The target is the HTH-type transcriptional regulator TfdS from Gammaproteobacteria.

Target sequence: MDTDLLRTFCQLADDKNFRVASQHLYITQSALTKKIQRLEEQLKVSLFERGRHGAELTPMGKVLLPEAKRVLKGFESFQRLATFVAEGTSGHLNIGFGISSFHEAPNYIAKFKQDCPDVHVTLNDYPSHQLVEELQLGNLQLGFDRLSVDPPLKAIPLYSDRLAIAIHNEEMLNFDDLWASLSHYNYLGLSRDKNPTLNKHITNYLWEAKQRPAVFEEANDIVTALALVSARLGYTIIPASVARISQPHIRFIPLTGKHSVWEIGLLWNSEITDPVREAFIKKVVSK

Starting minibinder sequence: SNGFFEDYRKNIEKLTDEELEDFIKWFRDVIRGYEENGITFFTPEQIDVMREILRRLEEELRRRQ

Predicted complex (target, then binder):
């Protein structure tokens, strides 16, 4: 039994379709079928049931799939380690980031690449919940995100962010009672479906501040929310760090109180060994 | 002006002691991150505004003591 058979099993389980999986693996459907049959023979279990249009896991296949994925990830980690030992500082990092790290994540990568130019870096943005999930699955080696994480994830702090009101700079506010002043403007919320972690953070803040503005409109992302504020449709609550990428004529009013501040850090899965990742962490820590 | 934190420059005396201390800590952390660690959380122009506001926040805290 080799990793090629396990990879074939995992790919077919993910795609749920022999044709799609064979295309992703760059093999014929008949070759895919033979590999699955060979794995099933070696394990003495049936992994897939016959379906009309796809591949469906058996109960034994469902039990074995998570372990097969873990073994495959372990083999890939060994290969990355071997490459690092053989080639020094060459390798590969998949890094995720969020809006609070839009500028900072590329800057850290640029500094790292000065020392390790042969490391290939893939950088993509993620909502916080997806970023955390991808780290847990081992699809990301590093993430720039909020420090509020559970084992097996570990984090180091880099900087803090804070909630702020974003409102058009021509709107009149009385700072003797900011929230009473804001009650005269529409509240532009962030979509719960697209921004569940940030939305919950804002909701917790408002609850503690005893404020419950009615949501006039929802925006799917922060850039859209800023566009609506710039058009004078109301105000929103967003991270203060967004001010760096903001529209003209938007002013920011940092908020205070419970749940107004959080830390942004560098996150990783502590159950996965990755020497290229460790070199990145070391560069970040040493400044 | 562009409105970046403009309201704080105009309303420092209206902050509670707790709010004042909270903002001083945050402004110090942001500016230190920029100057010492190369963190570009805000633009250089925004950092200049924050330095001015921080000075005035610290003056107000001292006045209350």
């Amino acid at each position: 039994m080799d990793t090629d058979l396990l990879r074939t099993f995992c790919q077919l389980a993910d795609d749920k379709n022999f044709r799609v999986a064979s295309q992703h693996l760059y093999i014929t459907q008949s070759a895919l079928t033979k590999k699955i049959q060979r794995l099933e023979e070696q394990l003495k279990v049936s992994l897939f049931e016959r379906g009309r249009h796809g591949a469906e896991l058996t109960p034994m296949g469902k039990v074995l799939l998570p372990e097969a994925k873990r073994v495959l990830k372990g083999f890939e980690s060994f290969q990355r380690l071997a490459t690092f030992v053989a080639e020094g500082t060459s390798g590969h990092l998949n890094i995720g980031f969020g809006i609070s790290s839009f500028h900072e994540a590329p800057n850290y990568i640029a500094k790292f690449k000065q020392d390790c130019p042969d490391v290939h870096v893939t950088l993509n943005d993620y909502p916080s919940h997806q970023l955390v999930e991808e780290l847990q699955l081992g699809n990301l080696q590093l993430g720039f995100d909020r420090l509020s994480v559970d084992p097996p994830l570990k984090a180091i702090p880099l900087y803090s962010d804070r909630l702020a009101i974003a409102i058009h700079n021509e709107e009149m506010l009385n700072f003797d009672d900011l929230w009473a002043s804001l009650s005269h403007y529409n509240y532009l919320g962030l979509s719960r479906d697209k921004n569940p972690t940030l939305n919950k953070h804002i909701t917790n803040y408002l609850w503690e501040a005893k404020q419950r503005p009615a949501v006039f409109e929802e925006a799917n992302d922060i850039v859209t929310a800023l566009a609506l504020v710039s058009a004078r449709l109301g105000y929103t609550i967003i991270p203060a760090s967004v001010a760096r990428i903001s529209q003209p004529h938007i002013r920011f009013i940092p908020l205070t109180g419970k749940h107004s501040v959080w830390e942004i850090g560098l996150l990783w899965n502590s159950e996965i060994t990755d020497p290229v990742r460790e070199a990145f962490i070391k560069k970040v820590v040493s400044k | 002006s562009n409105g970046f934190f403009e309201d704080y420059r105009k309303n420092i005396e209206k902050l509670t002691d707790e709010e004042l201390e909270d903002f001083i800590k945050w402004f110090r952390d942001v500016i230190r991150g920029y100057e010492e660690n190369g963190i570009t959380f805000f633009t250089p122009e925004q950092i200049d505004v924050m330095r001015e506001i921080l000075r005035r926040l610290e003056e107000e805290l001292r006045r209350r003591q």

However plausible they seem, all structures and binding effects described here were computed, not measured.

## Step 1: Positions 19, 26, 39 and 42

Mutating the binder's glutamate 19 to tyrosine, tryptophan 26 to glutamine, isoleucine 39 to tyrosine and phenylalanine 42 to tryptophan was predicted to impair binding severely. Trp26 had rested against the target's Arg162, Ala240 and Pro254, a surface that glutamine would probably cover poorly. However, the variant could not be placed reliably, and all four mutations altered interface residues, so none could be singled out. The starting sequence remained the working design.

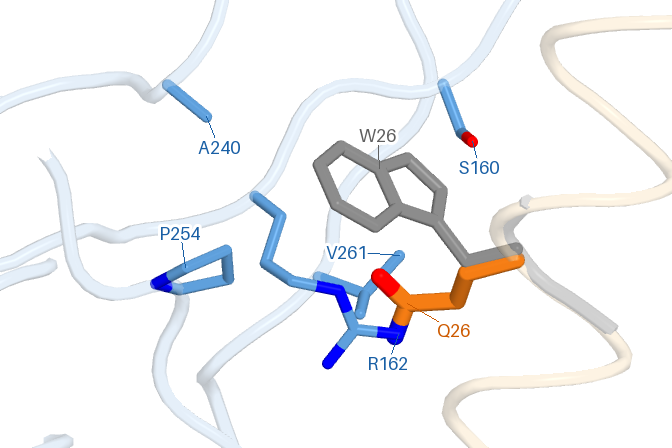
Tryptophan 26 to glutamine, overlaid on the earlier pose, with the old side chain gray, the new one orange and target residues, including Arg162, Ala240 and Pro254, blue. Throughout, dashed lines are the polar contacts of just the one model drawn; some don't hold up in repeat predictions, and the text doesn't count them.

## Step 2: Positions 19 and 43

With glutamate 19 changed to leucine and threonine 43 to glycine, the design ranked far lower and was dropped. Glu19 had hydrogen-bonded to the target's Thr256, and Thr43 had touched its Arg244. Leucine's side chain cannot form that bond and glycine has none to pack, though no dependable structure emerged to confirm either explanation.

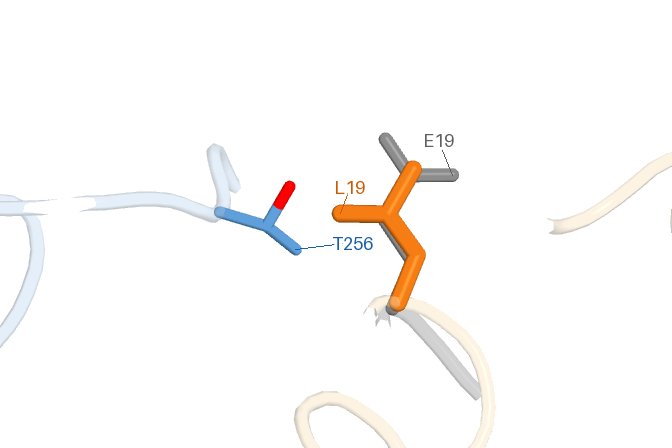
Glutamate 19 to leucine, overlaid on the earlier pose beside the target's Thr256.

## Step 3: Positions 3 and 37

The predicted effect of glycine 3 to glutamate with asparagine 37 to tryptophan was negative, and neither was kept. Gly3 had only grazed the target's Arg251 and Phe252, while Asn37 had leaned on its Lys287. The larger replacements may have crowded these sites, but their placement was uncertain.

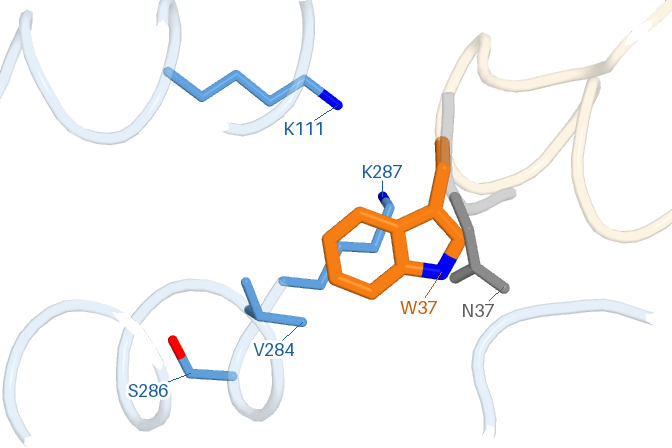
Asparagine 37 to tryptophan, overlaid on the earlier pose near the target's Lys111 and Lys287.

## Step 4: Positions 33 and 40

Glycine 33 to histidine and threonine 40 to serine were together predicted to improve binding, and both entered the working design. Where glycine had made no lasting contact, His33 reached from the second helix to pack against the target's Tyr108 and Tyr159, hydrogen-bonding to the former. Ser40 kept a backbone hydrogen bond to the target's Arg244 but gave up threonine's bonds to His103, Glu104 and Asn107. The new ring plausibly outweighed those losses, although neither mutation was tested alone.

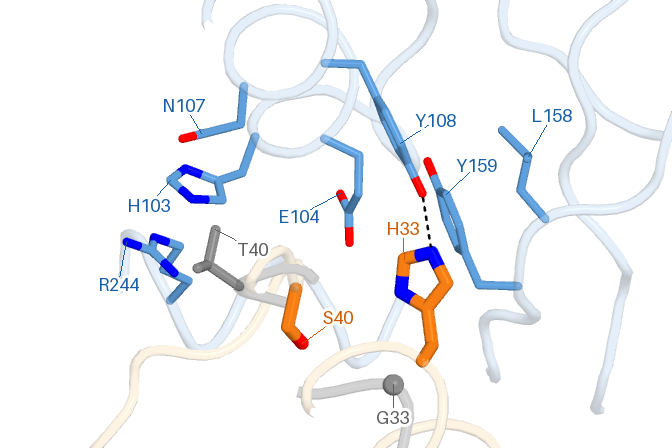
Threonine 40 to serine and glycine 33 to histidine, with target residues including Glu104, Tyr108, Tyr159 and Arg244.

## Step 5: Positions 22, 23 and 37

Aspartate 22 to glutamate, phenylalanine 23 to alanine and asparagine 37 to tyrosine made the design far less likely to bind, by the model, and were discarded. Asp22 had formed a salt bridge with the target's Arg162, and Phe23 had covered that arginine and the stretch from Pro254 to Thr256. Alanine probably left a gap there, though the new complex was too uncertain to interpret.

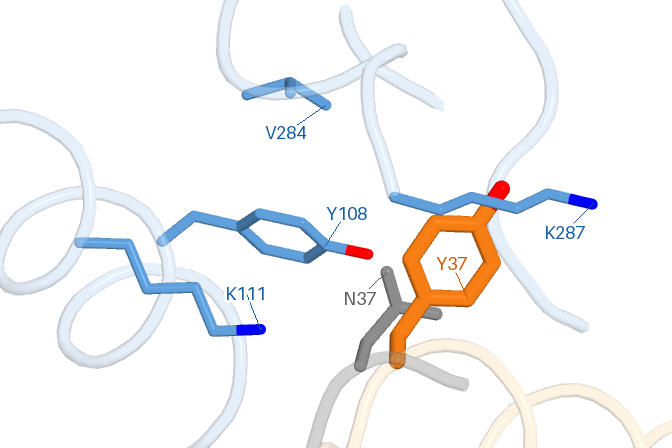
Asparagine 37 to tyrosine near the target's Tyr108, Lys111 and Lys287.

## Step 6: Positions 12, 17 and 37

A variant combining isoleucine 12 to valine, aspartate 17 to threonine and asparagine 37 to glutamate ranked higher and became the working design. Glu37 retained asparagine's backbone hydrogen bond to the target's Lys111 and added a salt bridge to it. Binder positions 12 and 17 had no stable target contact before or after, making charge pairing the likeliest explanation. An acid would also suit the nearby lysines better than the aromatic residues tried earlier.

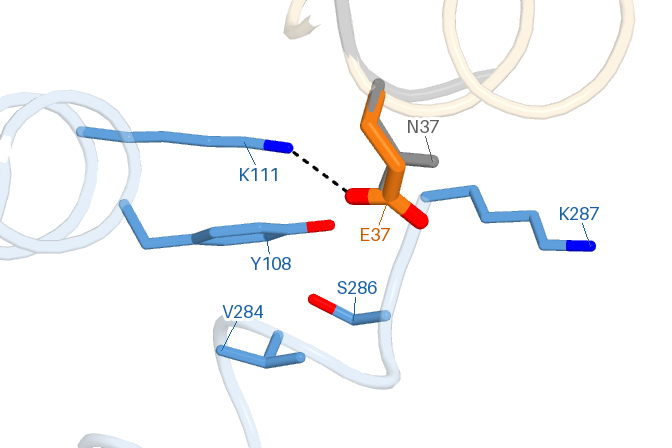
Asparagine 37 to glutamate, with target residues including Lys111 and Lys287.

## Step 7: Positions 2, 7, 36 and 46

Asparagine 2 to serine, aspartate 7 to arginine, glutamate 36 to phenylalanine and glutamine 46 to phenylalanine had a strongly negative predicted effect and were rejected. Asp7 and Glu36 had formed salt bridges with the target's Arg251 and Lys287, respectively, and Gln46 had hydrogen-bonded to its Ala243 backbone. No trustworthy pose resulted, but the replacements could not reproduce those interactions, and Arg7 may have repelled the target's arginine.

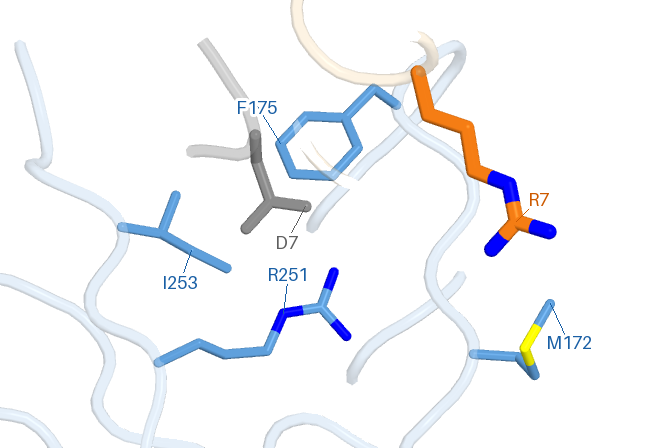
Aspartate 7 to arginine, overlaid on the earlier pose near the target's Phe175, Arg251 and Ile253.

## Step 8: Positions 13, 19, 23 and 57

By the model, binding became more likely after glutamate 13 to aspartate, glutamate 19 to aspartate, phenylalanine 23 to leucine and leucine 57 to methionine. All were carried forward. Glu19 had by now only rested against the target's Thr256, and the shorter Asp19 restored a hydrogen bond, which may explain the gain. Leu23 still touched the target's Arg162 and Thr256 but no longer Pro254 or Leu255, suggesting that an aromatic ring was dispensable. The other two positions made no consistent target contact.

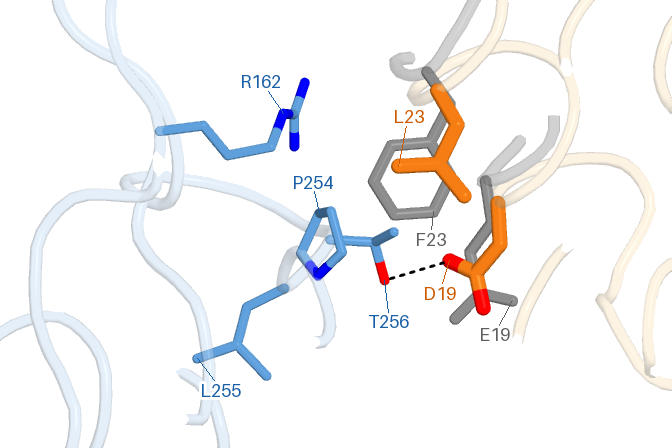
Phenylalanine 23 to leucine and glutamate 19 to aspartate, with the target's Arg162, Pro254, Leu255 and Thr256.

## Step 9: Positions 4, 7 and 14

Phenylalanine 4 to tyrosine, aspartate 7 to glutamine and lysine 14 to methionine ranked far lower as a set, leaving the working design unchanged. Tyr4 gained packing with the target's Phe252, and Gln7 hydrogen-bonded to that residue's backbone. However, the salt bridges from the binder's Asp7 and Lys14 to the target's Arg251 and Asp176 disappeared. The neutral contacts apparently could not replace the charge pairs.

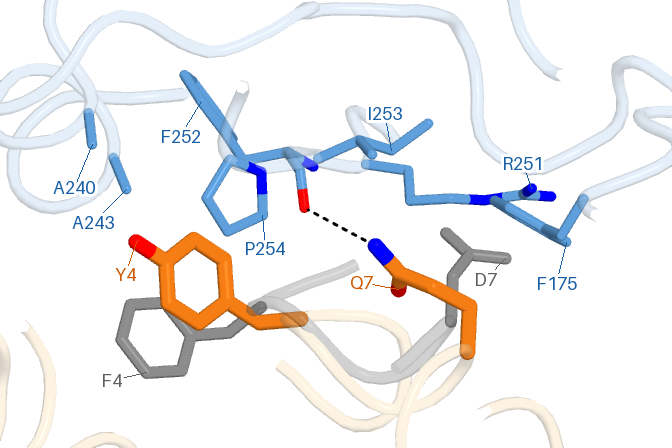
Aspartate 7 to glutamine and phenylalanine 4 to tyrosine, near the target's Phe175, Ala243, Arg251 and Phe252.

## Step 10: Positions 19, 21, 33 and 39

Aspartate 19 to glutamate, glutamate 21 to lysine, histidine 33 to phenylalanine and isoleucine 39 to proline were predicted to impair binding and were set aside. In the working design, His33 now hydrogen-bonded to the target's Glu104 and Leu158 backbone, whereas the nonpolar Phe33 could only pack there. Ile39 had touched the target's Glu104, Asn107, Tyr108 and Lys111, but proline reached only Asn107. Glu19 also lost the bond to the target's Thr256, so several losses may have contributed.

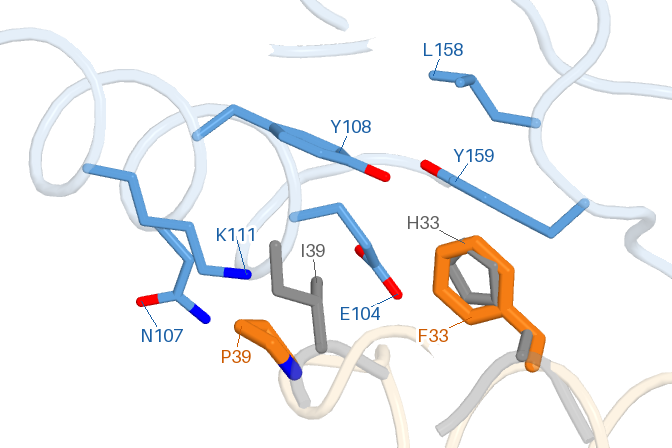
Histidine 33 to phenylalanine and isoleucine 39 to proline, near the target's Glu104, Asn107, Leu158 and Tyr159.

## Step 11: Positions 7, 14 and 26

Changing aspartate 7, lysine 14 and tryptophan 26 each to tyrosine had a large negative predicted effect, and none was retained. Tyr7 and Tyr14 both lay against the target's Phe175, but the salt bridges were again missing. Tyr26 kept contact with the target's Arg162 and Pro254 while losing tryptophan's packing with Ala240 and hydrogen bond to Ser160. Aromatic surface seemed a poor substitute for matched charge and shape.

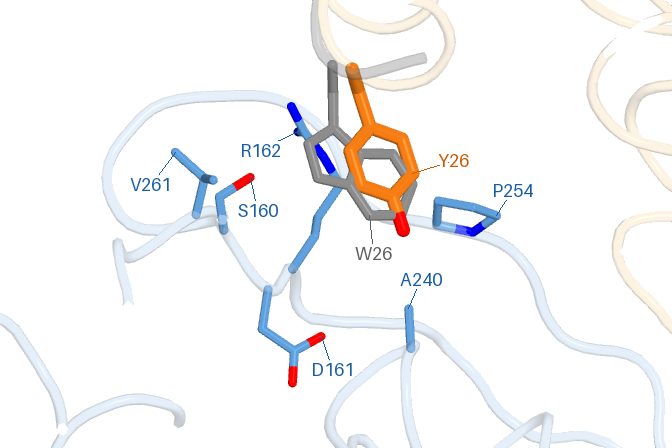
Tryptophan 26 to tyrosine, with target residues including Ser160, Arg162, Ala240 and Pro254.

## Step 12: Positions 10 and 31

Lysine 10 to aspartate with isoleucine 31 to valine left the ranking essentially unchanged, and the working design stayed as it was. Neither position engaged the target steadily before or after, which probably explains why even a charge reversal was tolerated.

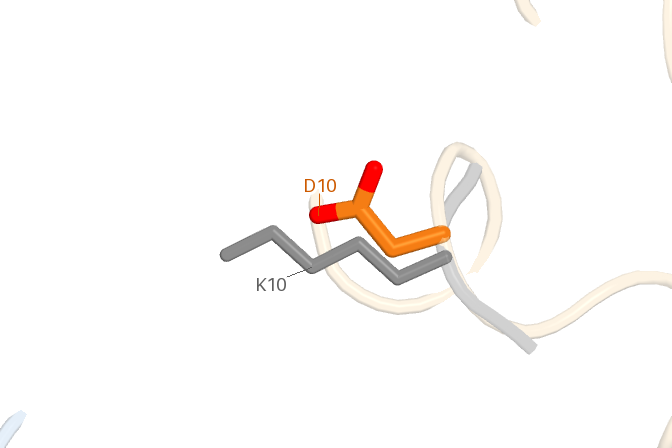
Lysine 10 to aspartate, with no target residue near enough to draw.

## Step 13: Positions 5, 35 and 39

The model found binding less likely with phenylalanine 5 to leucine, glutamate 35 to aspartate and isoleucine 39 to glutamate, so these were dropped. Leu5 still met the target's Pro254 but lost both packing and a backbone hydrogen bond with Phe252. Glu39 gained a hydrogen bond to the target's His103 but, of isoleucine's partners, kept only Asn107. Reduced packing was a plausible cause, though Asp35, which made no regular contact, could not be excluded.

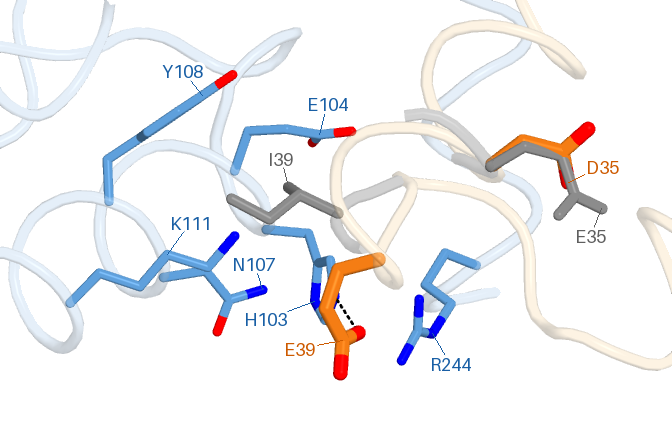
Isoleucine 39 to glutamate and glutamate 35 to aspartate, with target residues including His103, Glu104 and Asn107.

## Step 14: Positions 35 and 50

Glutamate 35 to aspartate with methionine 50 to serine ranked lower and was not adopted. Neither position had a persistent target contact, so direct interactions did not explain the result. Elsewhere, the binder's Trp26 and His33 lost hydrogen bonds to the target's Ser160 and Glu104, perhaps because the binder's helices shifted.

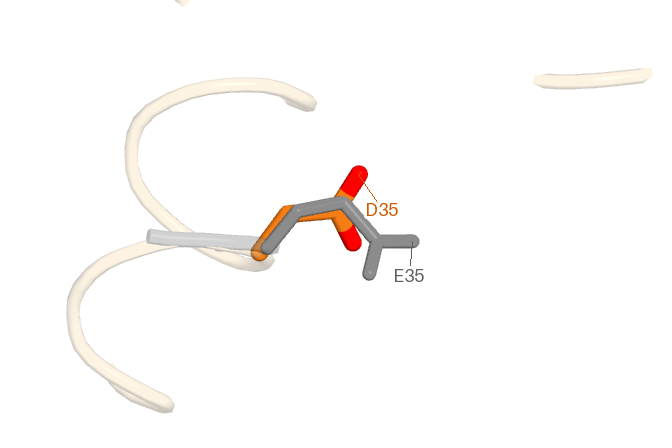
Glutamate 35 to aspartate, with no target residue within drawing range.

## The resulting design

The best design came from step 8, included the mutations from steps 4 and 6, and ranked far higher than the start, with a confidently predicted interface.

Final sequence: SNGFFEDYRKNVDKLTTEDLEDLIKWFRDVIRHYEEEGISFFTPEQIDVMREILRRMEEELRRRQ

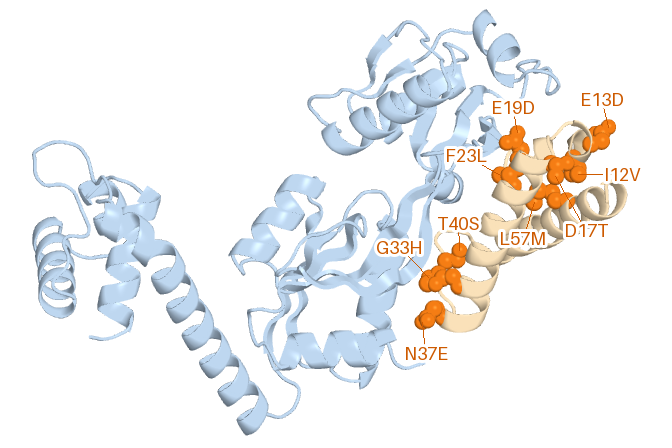
The whole final complex, with the target pale blue, the binder pale orange and side chains that differ from the start as orange spheres.

Because mutations always came in groups, the preferences at individual positions are inferences. The predictions favor complementary charges, pairing the binder's Asp7, Lys14 and Asp22 with the target's Arg251, Asp176 and Arg162, respectively, and the binder's Glu37 with the target's Lys111 and Lys287. They also favor hydrogen bonds from a short acid at binder position 19 and a polar ring at 33.

For packing, the predictions favor the binder's aromatic Phe5 and Trp26 around the target's Pro254, leucine at 23 and isoleucine at 39, with the binder's Phe41 and Phe42 retained against the target's Ser241. They argue against removing the charges at 7 and 14, shrinking Trp26, cutting position 23 down to alanine, placing a bulky aromatic at 37, or replacing Ile39 with tyrosine, proline or glutamate.